# Shaping a minibinder around an arginine on phosphoglycerate mutase

An arginine sits in a surface loop of *Acidocella* phosphoglycerate mutase, between an alanine and a leucine, with a proline-bearing loop nearby. This patch was the target for a 64-residue helical minibinder. Nothing was measured in the lab: all structures and binding effects are computational predictions.

Target: MALPARPFWFLRHGETDLNAARLAQGAGIDAGLNATGRAQAERAGPLLAGQEITAIIASPLQRARQTAEIINEFLRLPLSIEPDLREVAFGSMEGEPLLPWFPDWLEGRATPDGAESFAALTRRVETVLTRILKTQQGPVLLVAHGGVFRAMRELMGLPKEGRTAHALPIFCDHTGEGWQATSPDLGI

Starting binder: MSRAEEMAEELEEFLEAFEEMLEDAIERIANGDPVDAEFIIEVIRLYEKQFMKMLKDFEEELNR

Predicted structure:
């Protein structure tokens, strides 16, 4: 089924120490933001405060929850936790370097022991994103993870290979020619 | 491309990623960012372990 054509904002959580060390975290390692990650979230807050956003929905993982809480000091919106926005489970690869296995996982050629396949992640994200877009009254801010946004790009018919920068606001909108995911220059 | 050639490219990509991780760690130290030496050593050991696994798999392919 096609996603509801409703606009939304996406934001990847701020940096953690495992991000800085280029280690996979997944759903099983619940690291919090490092100092850089907190600063990233603090910078994103004012940029989003001028935008039409009706609610914040965050992944339950610390790094996403903390990012959302910092941003909400500026936005002062209803903030809820959605378990199905959690990062992909990477199973046996959690805490390990991403290479060489991650590209095979992204392309659906291999799934580490105990991990969600990219297809399984995409089905989970399809279900939760469809429900959110059908039930929200205006654009929401989703605070989640790099793997989750790769699945969202797949569902939107956009390339899944690109990295998503930490705490960079992304506006997702369907324009009649298809979905677009843009990082507007929000200037401060 | 043969399987051995693919594995050699994977080793090269891994070593590039390892170097980038080290450069990032060195830059944080040079800029006065807090870093934990024990954590950095642990990360290096994880990369070493993964490299050794890849090298063993490559050796096995070359001996087929």
């Amino acid at each position: 089924m096609a996603l509801p054509a409703r606009p939304f904002w996406f934001l990847r959580h701020g940096e953690t120490d495992l991000n800085a060390a280029r280690l996979a975290q997944g759903a099983g390692i619940d690291a919090g933001l490092n100092a850089t990650g907190r600063a990233q979230a603090e910078r994103a807050g004012p940029l989003l405060a001028g935008q039409e956003i009706t609610a914040i929905i965050a992944s339950p993982l610390q790094r996403a929850r903390q990012t959302a809480e910092i941003i909400n000091e500026f936005l002062r919106l209803p903030l809820s936790i959605e378990p199905d926005l959690r990062e992909v489970a990477f199973g046996s690869m959690e805490g390990e370097p991403l290479l060489p296995w991650f590209p095979d996982w992204l392309e659906g050629r291999a799934t580490p022991d105990g991990a969600e396949s990219f297809a399984a992640l995409t089905r989970r994200v399809e279900t939760v994103l469809t429900r959110i877009l059908k039930t929200q009254q205006g654009p929401v801010l989703l605070v989640a993870h790099g793997g989750v946004f790769r699945a969202m790009r797949e569902l939107m018919g956009l390339p899944k290979e690109g990295r998503t920068a930490h705490a960079l606001p992304i506006f997702c909108d369907h324009t009649g020619e298809g979905w677009q995911a843009t990082s507007p220059d929000l200037g401060i | 491309m043969s399987r051995a050639e693919e594995m050699a490219e994977e080793l090269e990509e891994f070593l590039e990623a390892f170097e980038e991780m080290l450069e990032d760690a060195i830059e944080r130290i040079a800029n006065g960012d807090p870093v934990d030496a024990e954590f950095i050593i642990e990360v290096i050991r994880l990369y070493e372990k993964q490299f050794m696994k890849m090298l063993k798999d490559f050796e096995e392919e070359l001996n087929r």

In the starting model, the binder's Glu20 and Asp24, on helix 1, formed salt bridges with the target's Arg22. Helix 2 ran across the target's Ala21, Leu23, Pro97 and Pro100. A script chose the substitutions, and each mutant was compared with the template, the best design up to that point.

## 1. L46A + Q50E

L46A + Q50E caused a large predicted loss. On helix 2, Leu46 had rested against the target's Leu23, whereas alanine only grazed the target's Gly95, Glu96 and Pro97. Glu50 kept glutamine's contact with the target's Pro100. Losing nonpolar bulk and adding a charge beside proline could both have hurt.

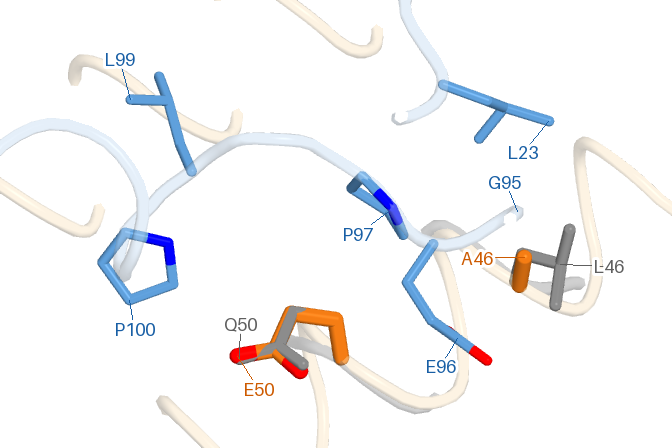
L46A + Q50E near the target's Leu23, Pro97 and Pro100, with old side chains in gray, new ones in orange and target residues in blue. These views use one predicted model apiece and draw its polar contacts as dashes; a bond that most other predictions lack is treated as absent in the text.

## 2. A17T + V43A

With A17T + V43A, the modelled interaction got stronger. Thr17, on helix 1, reached the target's Arg22, which alanine had only brushed. Ala43 gave up most of valine's contact with the target's Ala21 and Leu23, but the binder's Phe39, Tyr47 and Glu13 picked up the target's Leu18, Leu23 and Leu99, respectively. The smaller residue may have let its neighbours settle closer. This became the template.

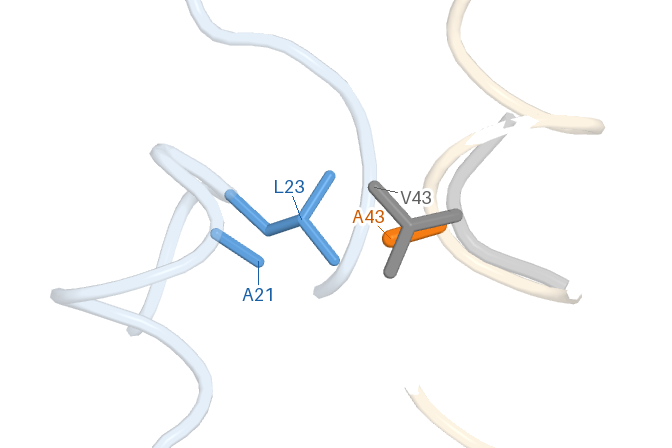
V43A beside the target's Ala21 and Leu23.

## 3. E13G + Y47L

E13G + Y47L was a far poorer predicted binder and could not be placed reliably on the target. Tyr47 had hydrogen-bonded to the backbone of the target's Arg22 while touching its Leu23 and Pro97, and leucine's side chain cannot make that bond. Gly13 removed the side chain that met the target's Leu99 and may have loosened helix 1.

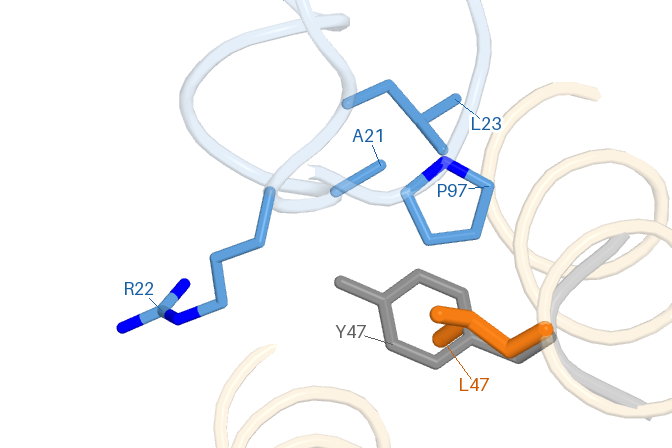
Y47L laid onto the template's pose, near the target's Ala21, Arg22, Leu23 and Pro97.

## 4. F14H + P34V

F14H + P34V came out behind in the prediction. Phe14 had covered the target's Pro97 and Leu99, but the more polar histidine kept only Pro97. New backbone hydrogen bonds from the binder's Tyr47 and Gln50 evidently did not compensate. Position 34, in the binder's loop, made no lasting contact with either residue, so any effect there was probably indirect.

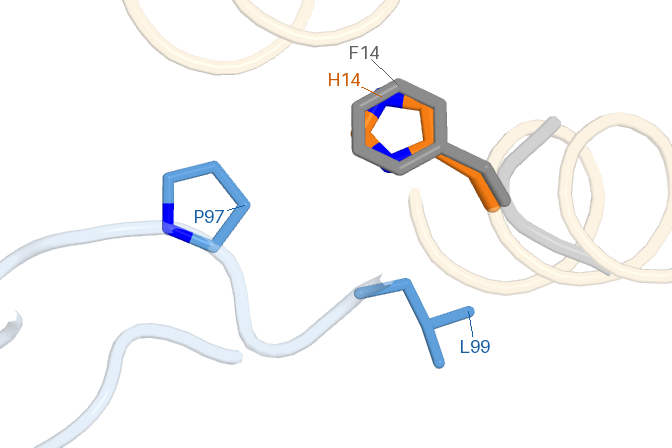
F14H next to the target's Pro97 and Leu99.

## 5. E20A + F39A

Predicted binding was sharply reduced by E20A + F39A. Ala20 still touched the target's Arg22 but could not form the salt bridge. On helix 2, Phe39 had spanned the target's Asp17, Leu18 and Ala21, and alanine held none of them. A charge pair and a broad nonpolar contact vanished together, leaving their shares of the loss unknown.

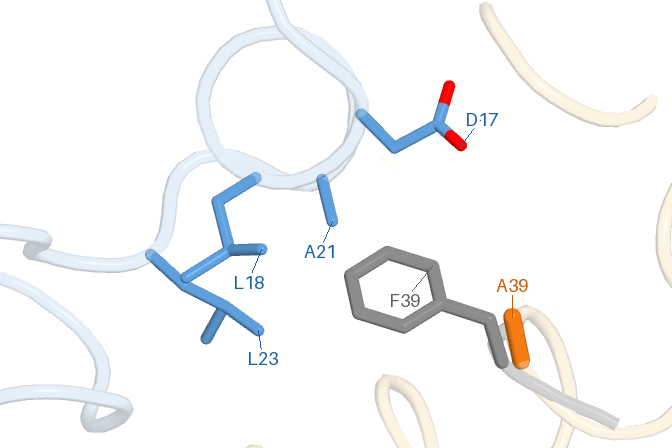
F39A facing the target's Asp17, Leu18 and Ala21.

## 6. M21R + R28Q

M21R + R28Q fell far behind in the prediction, with no dependable bound arrangement. The binder's Met21 had lain against the target's Ala21, and arginine brought a charge to that nonpolar spot, close to the target's own Arg22. Further along helix 1, neutral Gln28 could not replace arginine's salt bridge to the target's Asp17.

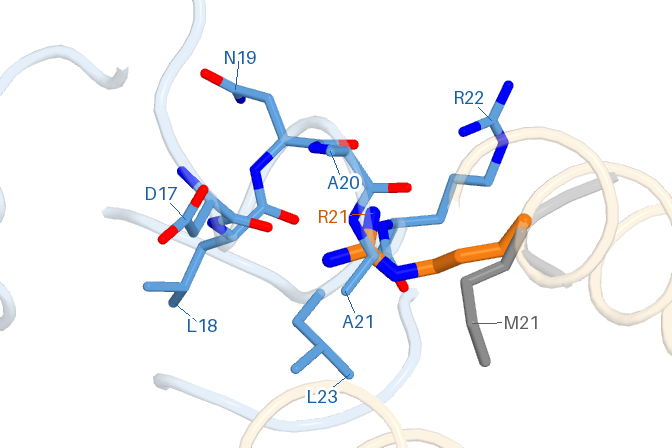
M21R overlaid on the template's pose, near the target's Ala21, Arg22 and Leu23.

## 7. E10W + T17D

The modelled interaction got weaker with E10W + T17D. Trp10 leaned on the target's Pro100, which glutamate had only skimmed, and the binder's Asp17 kept threonine's contact with the target's Arg22. However, the binder's Asp24 lost its salt bridge to that arginine, and its Glu13 left the target's Leu99. The extra acid may have disturbed the existing pairing, outweighing new contacts from the binder's Gln50.

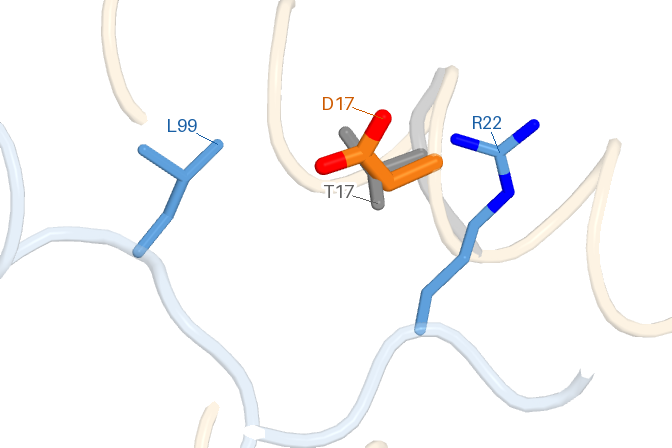
T17D with the target's Arg22 and Leu99.

## 8. L46E + Y47F

L46E + Y47F brought a large predicted loss, and the binder's placement became uncertain. Glu46 put a charge where leucine had met the target's Leu23 and Pro97. Phe47 kept the ring but lacked the hydroxyl needed for the hydrogen bond to the target's Arg22 backbone. Either could have been costly.

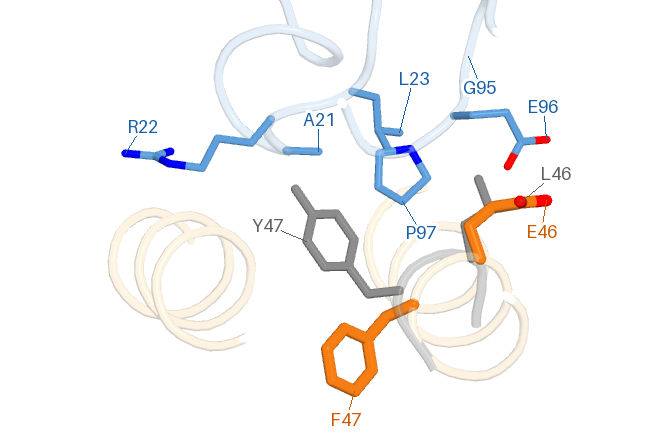
L46E + Y47F superimposed on the template's pose, by the target's Arg22, Leu23 and Pro97.

## 9. E10H + F39W

E10H + F39W made a much poorer predicted binder. His10 gained contact with the target's Pro100, but Trp39 touched only the target's Leu18, giving up Asp17 and Ala21. The binder's Glu13 also slipped off the target's Leu99. The larger ring seemed to fit less well than phenylalanine.

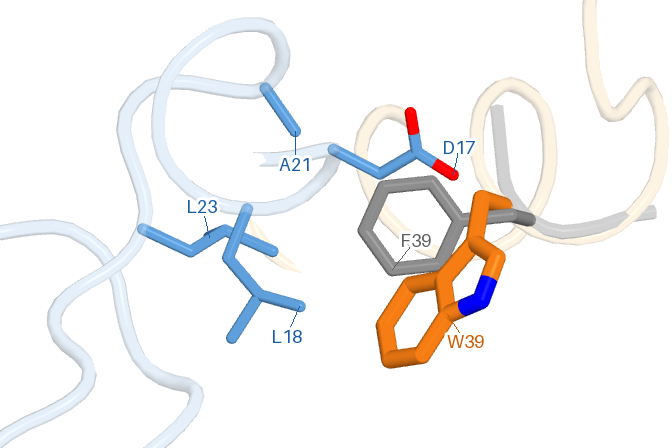
F39W near the target's Asp17, Leu18 and Ala21.

## 10. M21F + L46I

Predicted binding was improved by M21F + L46I. Both kept their partners, Phe21 against the target's Ala21 and Ile46 against its Leu23 and Pro97, perhaps with a snugger fit. The binder's Tyr47 added a hydrogen bond to the target's Ala21 backbone, and its Pro34 reached the target's Ala35. The binder's Glu13 lost the target's Leu99, and its Asp36 approached the target's like-charged Asp17, but the mutant still became the template.

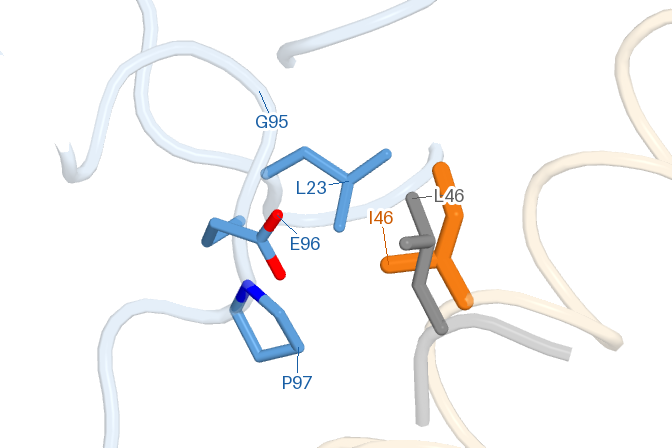
L46I beside the target's Leu23 and Pro97.

## 11. P34V + Q50I

The modelled interaction became much weaker with P34V + Q50I. Val34 lost proline's contact with the target's Ala35, while Ile50 touched the target's Pro97 just as glutamine had. The contacts explain little of so large a drop. P34V had now appeared in two losing mutants, so proline may help shape the binder's loop.

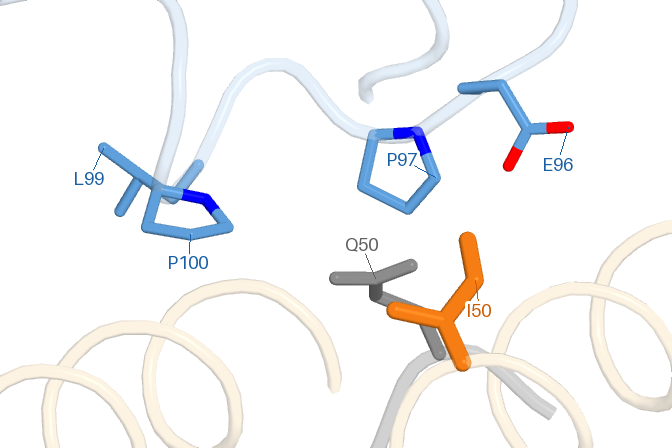
Q50I near the target's Pro97, Leu99 and Pro100.

## 12. R28H + Q50G

R28H + Q50G came out far behind in the prediction. In this template Arg28 paired with the target's Glu15, whereas the shorter, mostly neutral histidine only grazed its Thr36. Gly50 gave up the target's Pro97 and may have destabilized helix 2. The binder's Pro34 also lost the target's Ala35.

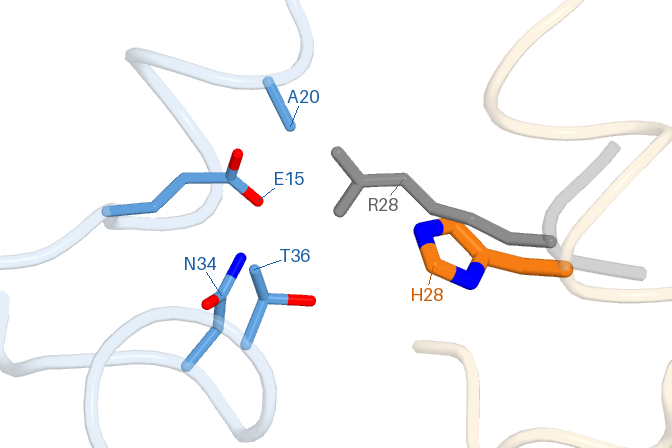
R28H with the target's Glu15, Asn34 and Thr36.

## 13. T17Q + F21I

T17Q + F21I produced a steep predicted loss. Gln17 met the target's Leu99 instead of its Arg22. Ile21 still touched the target's Ala21, but the binder's Tyr47 lost its hydrogen bond to that residue's backbone, though it now rested against the target's Arg22. The substitutions may have shifted how the helices sat around this loop.

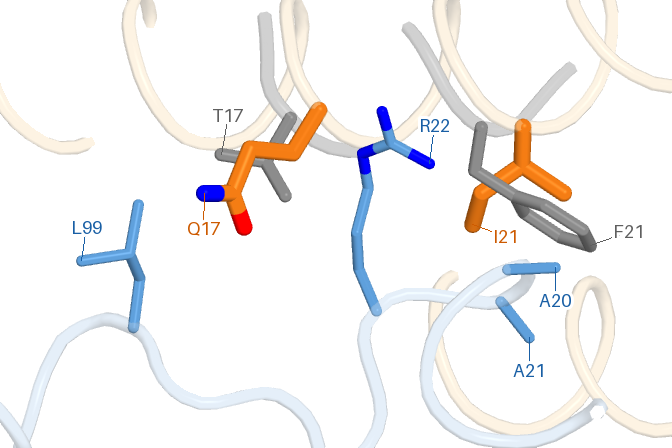
T17Q + F21I near the target's Ala21, Arg22 and Leu99.

## 14. Y47H + Q50M

Y47H + Q50M was a better predicted binder and became the template. His47 kept the hydrogen bond to the target's Ala21 backbone and the contacts with its Leu23 and Pro97, though not the bond to Arg22. Met50 extended glutamine's coverage from the target's Pro97 to Pro100 as well, while the binder's Pro34 left the target's Ala35. A flexible nonpolar chain plausibly suits the prolines, and histidine, unlike leucine or phenylalanine, can still donate a hydrogen bond. Neither substitution was tried alone.

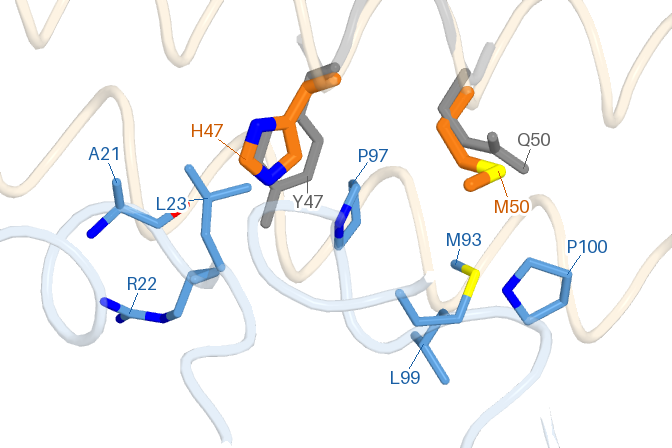
Y47H + Q50M among the target's Ala21, Leu23, Pro97 and Pro100.

## 15. I46Y + M54W

With I46Y + M54W, predicted binding was greatly reduced and no trustworthy complex emerged. Ile46 had fitted against the target's Leu23 and Pro97, and Met54 against its Pro100. Large aromatic rings may simply have been too bulky for this stretch of helix 2.

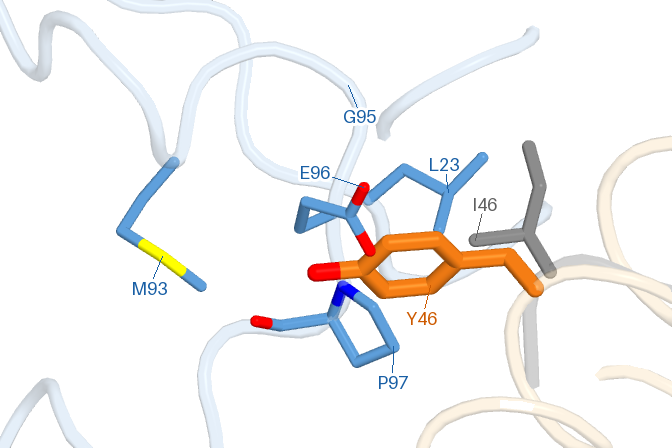
I46Y placed on the template's pose, near the target's Leu23, Gly95 and Pro97.

## 16. E13W + F39I

E13W + F39I was a large predicted loss. Trp13, like glutamate before it, only skimmed the target's Leu99. Ile39 kept the target's Asp17 but lost its Leu18 and Ala21. As with alanine and tryptophan, the replacement covered less of this patch than phenylalanine had, which probably contributed.

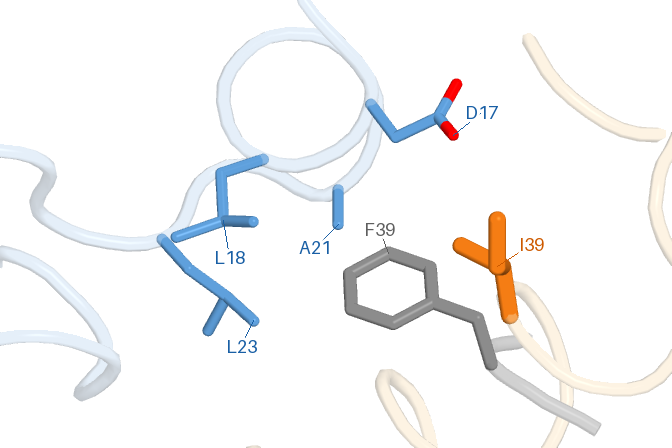
F39I facing the target's Asp17, Leu18 and Ala21.

## What this target wants

Mutant 14 was the best design, carrying A17T + M21F + V43A + L46I + Y47H + Q50M. It was a far better predicted binder than the starting design, with a confidently modelled interface.

Final binder: MSRAEEMAEELEEFLETFEEFLEDAIERIANGDPVDAEFIIEAIRIHEKMFMKMLKDFEEELNR

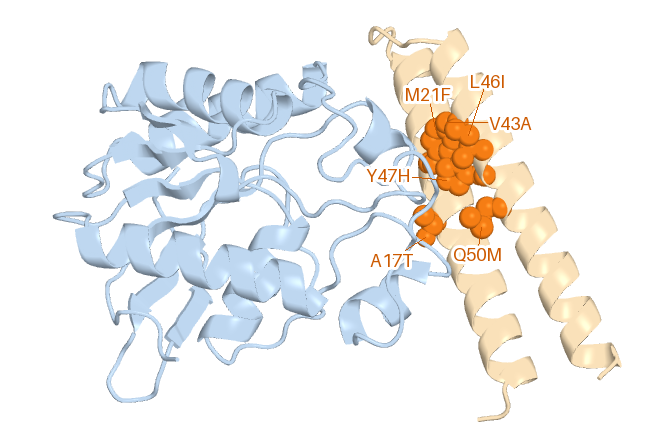
The final complex, with the target in pale blue, the binder in pale orange and side chains that differ from the start as orange spheres.

Substitutions came in pairs, so preferences at single positions are inferences. On the binder's helix 1, the predictions favor acids at 20 and 24 and threonine at 17 around the target's Arg22, plus arginine at 28 for its Glu15 or Asp17. Phenylalanine suits both 14, over the target's Pro97 and Leu99, and 21, against its Ala21.

On helix 2, they favor phenylalanine at 39 across the target's Asp17, Leu18 and Ala21, a small residue at 43, and a mid-sized aliphatic one at 46 against its Leu23 and Pro97. Position 47 appears to need a ring that can hydrogen-bond to the target's backbone, and methionines at 50 and 54 cover the target's prolines.

The predictions argue against new charges at binder positions 17, 21, 46 and 50, oversized rings at 39, 46 and 54, glycine within the helices, and replacing the loop's Pro34 with valine.